# Nanobody variants against Membrin-11-like from Olea europaea subsp. europaea

Target sequence: MATGGGGNLSELYSNSKRLLLKTRDALERLERLEYKSSSVSSSLSTSNGVVSGTSDDPSIVIRRDIIQIQSLCSDMDRLWRSIAAKSQRDLWKIKVKQVAEEVDSLKASLDKYVSRHQ

Starting nanobody, numbered sequentially like the target: QVQLQESGGGLVQAGGSLRLSCAASGTDVSDYIMGWYRQAPGKQREWVAGINNFGLTLYADFVKGRFTISRDNAKNTVFLQMNSLKPEDTAVYYCNRGGGFFEEDTGPWGKGTQVTVSS

This is the structural model for those sequences.
Amino acid sequence: MATGGGGNLSELYSNSKRLLLKTRDALERLERLEYKSSSVSSSLSTSNGVVSGTSDDPSIVIRRDIIQIQSLCSDMDRLWRSIAAKSQRDLWKIKVKQVAEEVDSLKASLDKYVSRHQ
Amino acid sequence: QVQLQESGGGLVQAGGSLRLSCAASGTDVSDYIMGWYRQAPGKQREWVAGINNFGLTLYADFVKGRFTISRDNAKNTVFLQMNSLKPEDTAVYYCNRGGGFFEEDTGPWGKGTQVTVSS
Repeated sequence: MATGGGGNLSELYSNSKRLLLKTRDALERLERLEYKSSSVSSSLSTSNGVVSGTSDDPSIVIRRDIIQIQSLCSDMDRLWRSIAAKSQRDLWKIKVKQVAEEVDSLKASLDKYVSRHQ
Repeated sequence: QVQLQESGGGLVQAGGSLRLSCAASGTDVSDYIMGWYRQAPGKQREWVAGINNFGLTLYADFVKGRFTISRDNAKNTVFLQMNSLKPEDTAVYYCNRGGGFFEEDTGPWGKGTQVTVSS
């Protein structure tokens, strides 16, 4: 853990948490736009022109981030299994499981959103 | 042009505190995820903390409990309050705007602010 290998697991975990924050934020904003679109105020288009065309379909961006978090989870899953100290191995098992559960929840929420807009 | 200016770093003894500031221009910090990162010599830049516009905060495991990220929308500024500093916190600290709505995170990075913690 304190060696170079342990730094990799901690770094991957920190990256996964950062991406979870980004993905949750993006999904919350996407769902809030849906709410606004179902009201009269959603017909105002002046702010939307400022997007500058840099973003693709928001659901595609969110799904790509979810896939990246799942990839980080897969990498972390291999790394924690090789930790020799049981207490640290058990700790990291829980941390990685929690990330996997959070990303599964975000994927389910995104799938539900996409289903409503097909 | 988006510009982010970090300040508030310096030399401090272990156990001390510093408050970093990130003043933004050309963007509204309340519209984005804002984050703090750090890079020690010879190491990769690593994420420290983030705050979204809904008030959700997340921290890297190594700093949780000692650092607090916050935002002052009226000043268009993001802060990192760093307490109980350790020599291993020595690094250049950068703020960064996450991607806009549904955008990927992108650079470029500014100069940052040096934090040096003496033992």

All structures here are computed, and effects on binding are judged from those models rather than measured.

## Variant 1: N52P and F101Y

In the binder, CDR2 residue N52 lies against target L21 and D25 and hydrogen-bonds to D25, while F101 in CDR3 rests on target R29. Replacing them with proline and tyrosine is predicted to impair binding. No reliable complex emerges, and the starting design remains the parent sequence.

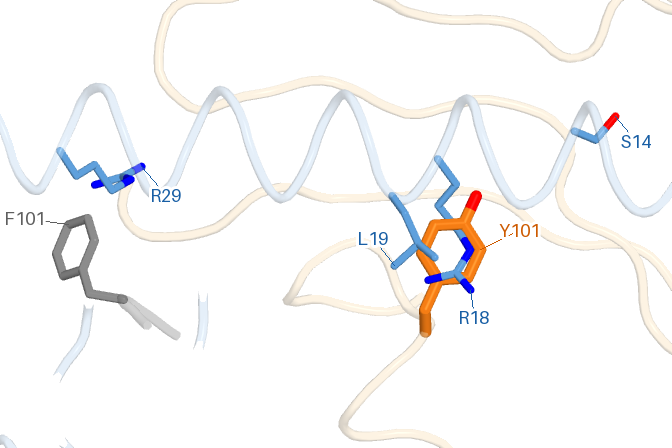
F101Y with target S14, R18, L19 and R29, showing the old side chain in gray, the new one in orange and target residues in blue. Only one of the repeated predictions is pictured each time, with dashes for its possible hydrogen bonds; the description keeps to bonds found in a majority of the models.

## Variant 2: S30N and G50Q

Binder S30 (CDR1) grazes target R29, and G50 (CDR2) grazes target L21. The variant underperforms in silico, and its placement is uncertain. Glutamine may need more room than the glycine site offers, though neither replacement is isolated.

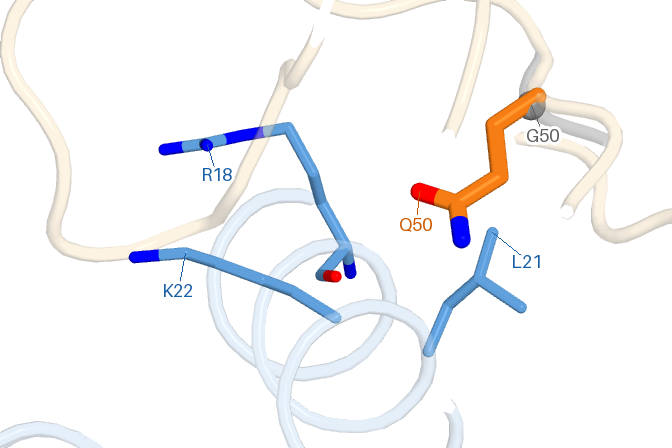
G50Q with target R18, L21 and K22.

## Variant 3: F54Y and F102Y

Binder F54 (CDR2) covers target E28, R29 and R32, while F102 (CDR3) meets target L30 and P58. Adding a hydroxyl to each ring is predicted to weaken binding. The model settles on no clear arrangement, so the cause stays open.

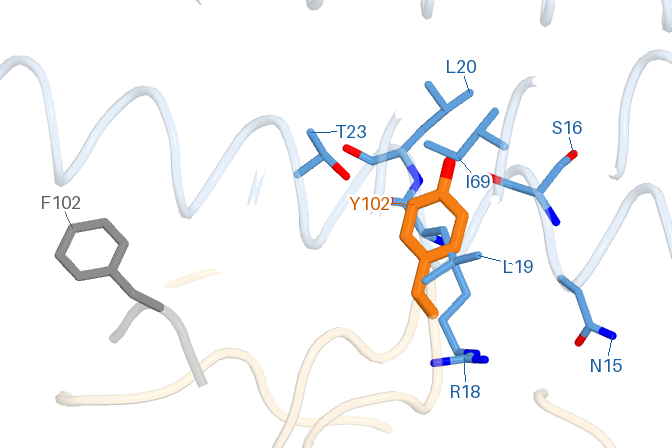
F102Y with target N15, S16, R18 and L19.

## Variant 4: F101L and D105S

In the binder's CDR3, F101 contacts target R29 and D105 forms a salt bridge with target R18. This pair underperforms and docks unreliably. Losing the aromatic ring, the negative charge or both could be responsible.

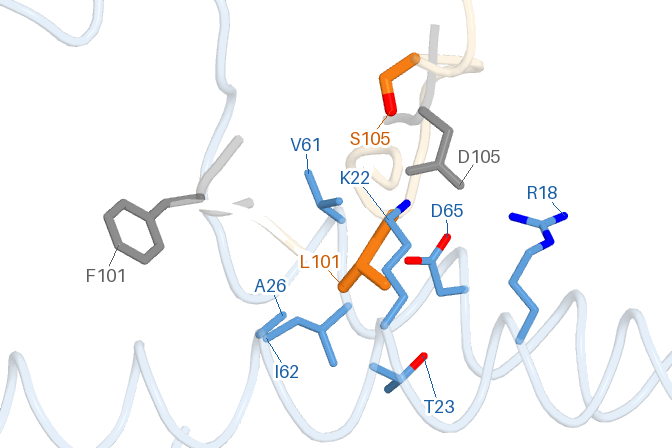
F101L and D105S with target R18, K22, A26 and V61.

## Variant 5: S30D

Binder S30 only brushes target R29. Aspartate here is predicted to impair binding. No dependable complex forms, even though an acid near arginine looks chemically reasonable, and the contacts offer no explanation.

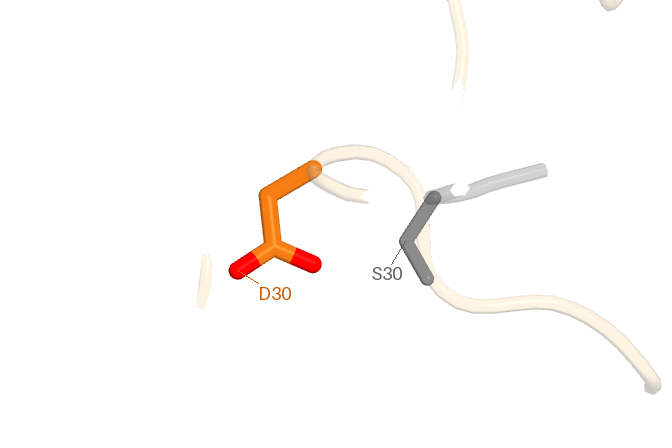
S30D, with no target residue near enough to draw.

## Variant 6: F102I

The ring of binder F102 sits on target L30 and P58. With isoleucine, predicted binding weakens and the binder's position becomes uncertain. Hydrophobicity alone apparently cannot stand in for the ring in this parent sequence.

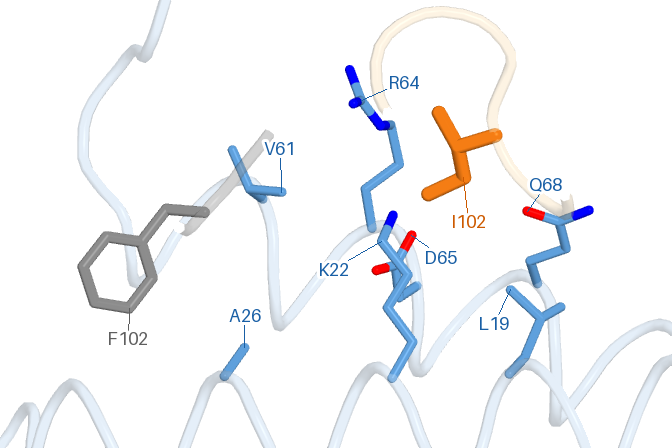
F102I with target K22, A26, V61 and R64.

## Variant 7: N52T and E103D

Binder N52 hydrogen-bonds to target D25, and the backbone of E103 (CDR3) bonds to target K22. Threonine and aspartate together underperform in silico. Without a trustworthy complex, neither can be singled out, and the starting design is still the parent sequence.

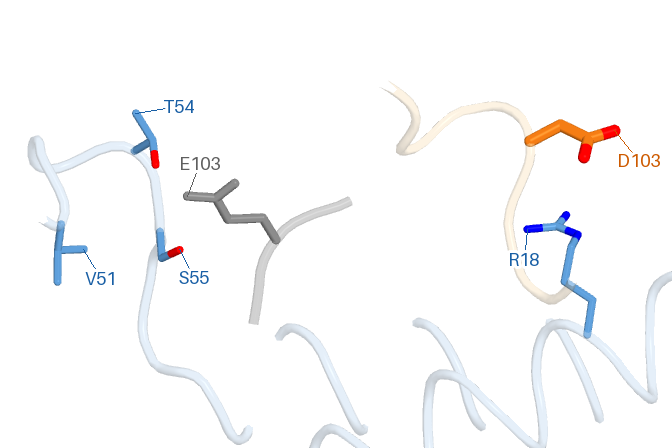
E103D with target R18, V51, T54 and S55.

## Variant 8: I33L and N53S

Binder I33 (CDR1) lies against target L21, K22 and D25, and N53 (CDR2) hydrogen-bonds to target R29. These replacements are predicted to improve binding greatly, and the variant becomes the parent sequence.

Binder L33 keeps contact with target L21 and K22. Binder S53 now bonds to target D25 through both backbone and side chain, while N52 gives up its bond to that aspartate. Binder F54 also reaches D25, and framework D61 gains a hydrogen bond to target S10. A short serine can place its hydroxyl and backbone NH around a carboxylate, which may anchor CDR2, but the leucine's share of the gain is unknown.

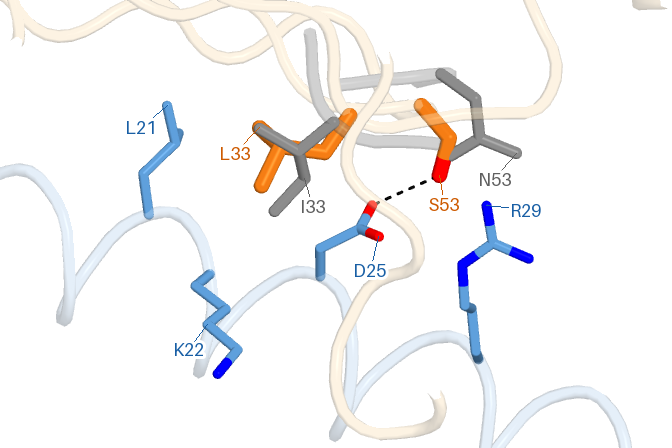
I33L and N53S with target L21, K22, D25 and R29.

## Variant 9: E103S

In the new parent sequence, binder E103 has no lasting contact with the target. Serine is predicted to weaken binding sharply, leaving no credible complex. Direct contacts do not explain this; an effect on CDR3 shape is possible.

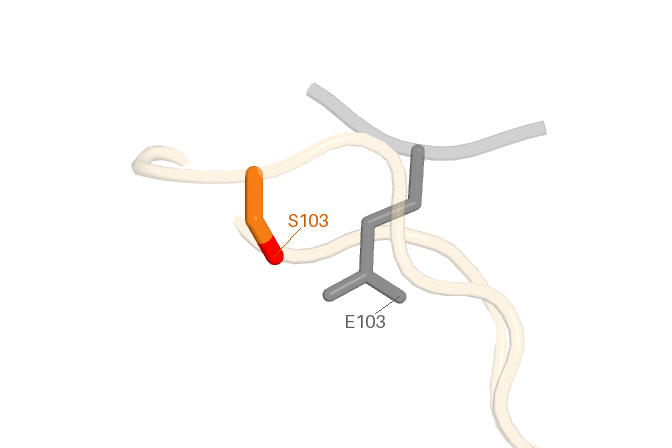
E103S, with no target residue in drawing range.

## Variant 10: Y32D and G100D

Binder Y32 (CDR1) skims target R29, and G100 (CDR3) makes no consistent contact. The double aspartate variant underperforms. Neither acid finds a new partner, and binder D61 loses its packing against target S10. The added charges may disturb the loops without offering anything in return.

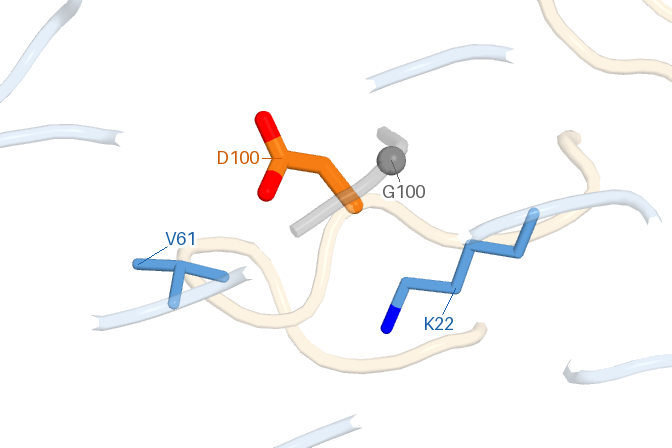
G100D with target K22 and V61.

## Variant 11: N52A

Binder N52 still rests on target L21 and D25 but no longer hydrogen-bonds to D25. Alanine outperforms it in silico and joins the parent sequence.

Binder A52 keeps the same neighbours, while F54 leaves target R29 and R32 and gains R24. With S53 serving the aspartate, removing an idle polar amide plausibly lets CDR2 settle better. The earlier proline and threonine came with other replacements and before S53, so they are not direct comparisons.

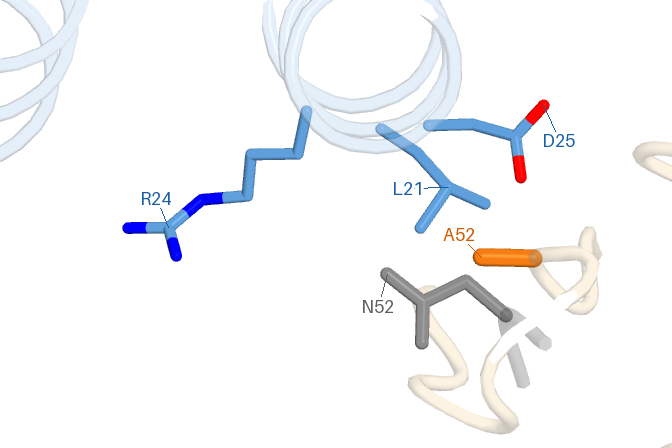
N52A with target L21, R24 and D25.

## Variant 12: L58Y and F102E

Binder L58 (CDR2) touches target K17 and L21, and F102 now lies along target D56, D57 and P58. Predicted binding is severely impaired, with no well-defined complex. Glutamate may be repelled by the target aspartates, or tyrosine may crowd the helix.

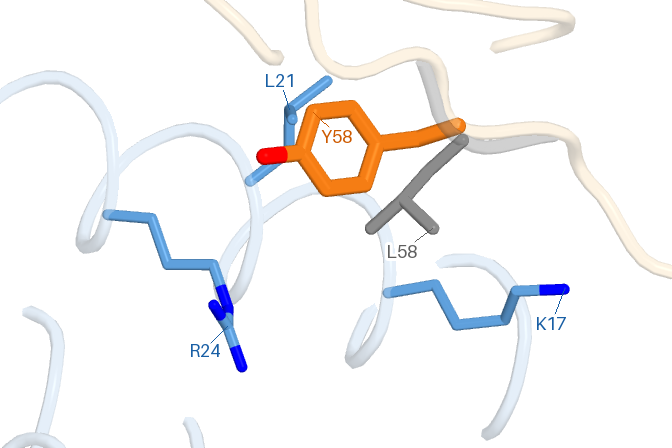
L58Y with target K17, L21 and R24.

## Variant 13: F102S and E103S

Binder F102 rests on target D56, D57 and P58, while E103 has no stable partner. Serine at both positions is predicted to strengthen binding, and both are carried forward.

The new contacts are faint: binder S102 grazes target V61, and S103 grazes target D56, V61 and R64. Smaller, neutral side chains may help CDR3 fit beside this partly acidic stretch. E103S alone fared much worse in an earlier parent sequence, so its effect seems to depend on its surroundings.

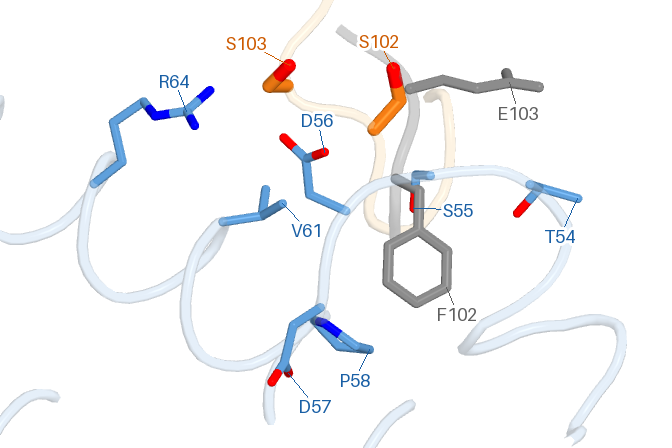
F102S and E103S with target D56, P58, V61 and R64.

## Variant 14: L33M

Binder L33 nestles against target L21, K22 and D25. Methionine underperforms by a wide margin and yields no reliable complex. Its longer, flexible chain probably fits this patch less well than a compact, branched one.

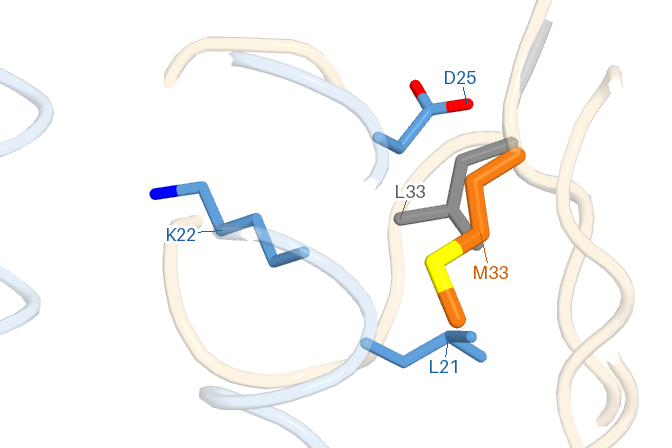
L33M with target L21, K22 and D25.

## Variant 15: G50V and S103R

Binder G50 lightly touches target L21, and S103 lightly touches target D56, V61 and R64. The pair is predicted to impair binding strongly.

The binder shifts: V50 presses on target R18, and R103 finds no regular partner. Binder W47 and Y59 lose their contacts with target K17, and A52 moves from target D25 to L21. Bulk at position 50 may displace the helix, consistent with variant 2, although arginine could also contribute.

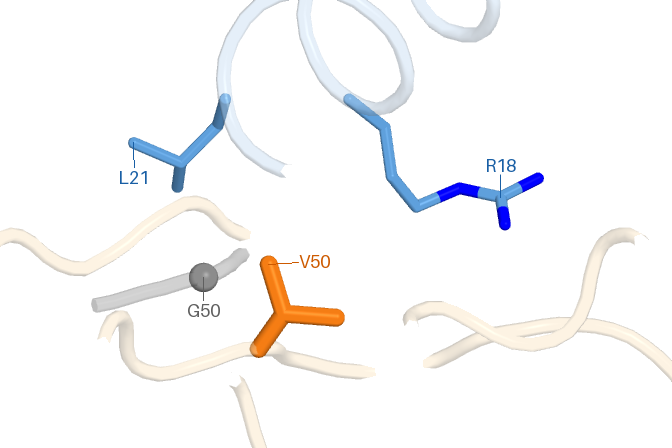
G50V with target R18 and L21.

## Variant 16: F54Y and S103T

Binder F54 spans target R24, D25 and E28, while S103 sits loosely by target D56, V61 and R64. The variant underperforms in silico.

Binder Y54 keeps its neighbours and hydrogen-bonds to the backbone of target L21, while T103 meets target K22. However, framework W47 loses target S14 and K17, and A52 loses target D25. The new contacts may come at the expense of the fit along the helix.

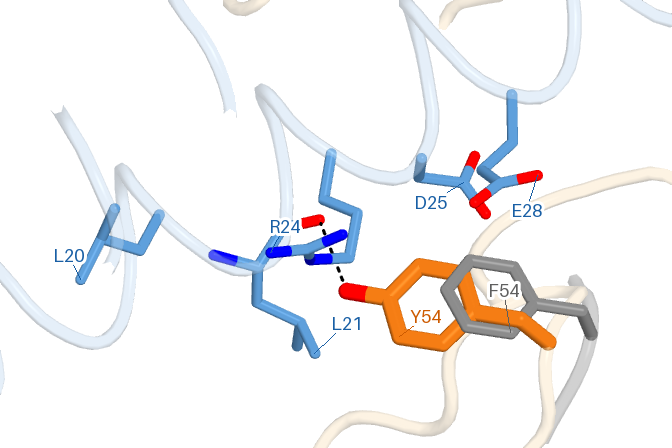
F54Y with target L21, R24, D25 and E28.

## Variant 17: F54K

The ring of binder F54 lies across target R24, D25 and E28. Lysine leaves predicted binding essentially unchanged, and the parent sequence keeps phenylalanine. Binder K54 forms a salt bridge with target E28 but drops R24 and D25, so charge pairing seems to offset the lost packing.

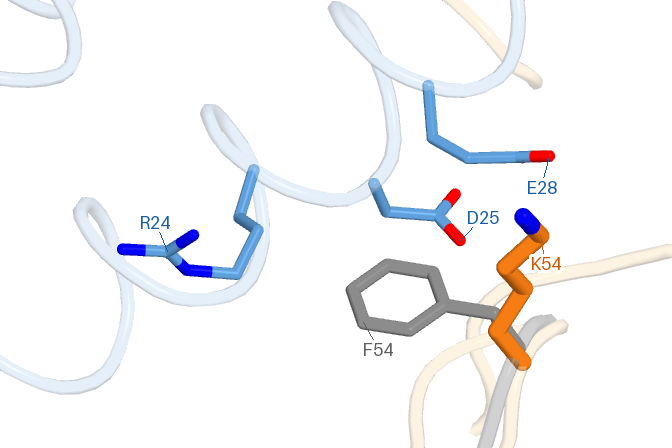
F54K with target R24, D25 and E28.

## Variant 18: F101L

Binder F101 now sits among target A26, R29, L30, L33 and P58. Leucine is predicted to weaken binding substantially. It leaves that pocket for target L19, while binder D105 pairs with target K22. The broad ring probably holds CDR3 in this largely hydrophobic site in a way leucine cannot.

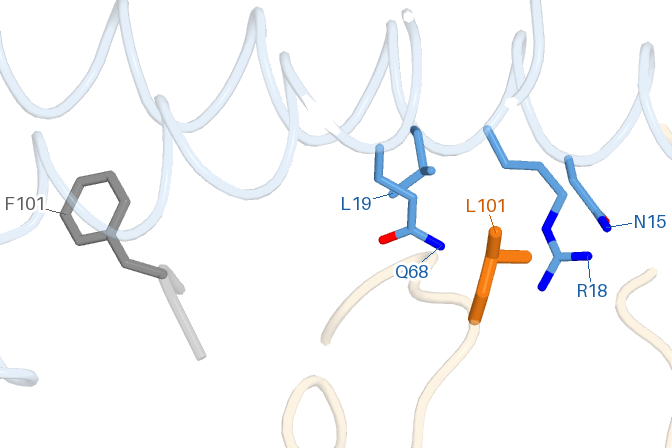
F101L with target N15, R18, L19 and Q68.

## Variant 19: I51W and F54L

In CDR2, binder I51 has marginal contact with target L21, and F54 covers target R24, D25 and E28. The variant underperforms badly, with no convincing complex. Position 54 tolerates lysine, so bulky tryptophan distorting the loop is a plausible but unproven cause.

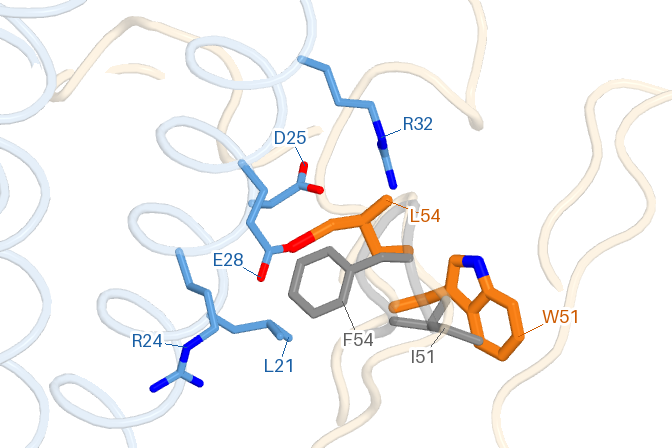
I51W and F54L with target L21, R24, D25, E28 and R32.

## The resulting design and the target's preferences

The best design is variant 13, carrying I33L, N52A, N53S, F102S and E103S. It far outperforms the start in silico, and its interface is predicted with confidence.

Final sequence: QVQLQESGGGLVQAGGSLRLSCAASGTDVSDYLMGWYRQAPGKQREWVAGIASFGLTLYADFVKGRFTISRDNAKNTVFLQMNSLKPEDTAVYYCNRGGGFSSEDTGPWGKGTQVTVSS

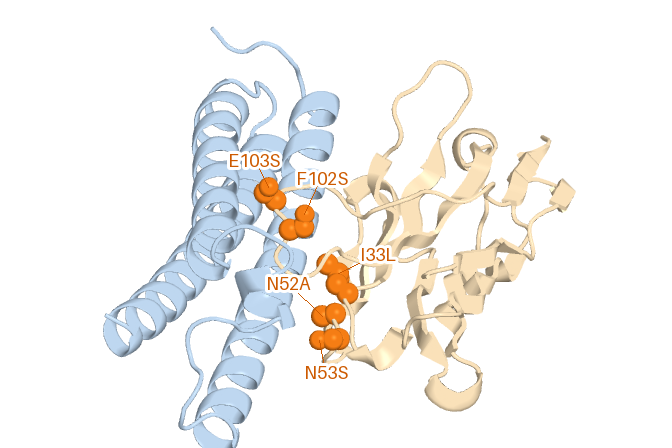
The whole final complex, with the target pale blue, the binder pale orange and side chains that differ from the start as orange spheres.

The predictions favor a binder that follows the target's helical surface from S10 to L33. Around target L21, K22 and D25, they favor leucine at binder 33, a small alanine at 52 and a serine at 53 that hydrogen-bonds to D25. Binder 101 is best left as phenylalanine, filling the pocket of target A26, R29, L30, L33 and P58. Position 54 accepts either that ring or a lysine paired with target E28, and serines at 102 and 103 are favored as a pair.

The rest of the modelled interface relies on retained residues. Binder Y37, W47, L56 and L58 supply aromatic and aliphatic packing along target S14 to L21, the backbones of D31 and Y59 bond to target R29 and K17, and binder D61 bonds to target S10 and pairs with K95.

The predictions disfavor methionine at binder 33, leucine at 101 and aspartate at 30. On weaker evidence from paired replacements, they also disfavor bulk at 50 or 51, tyrosine at 54, and added acids at 32, 100 or 102.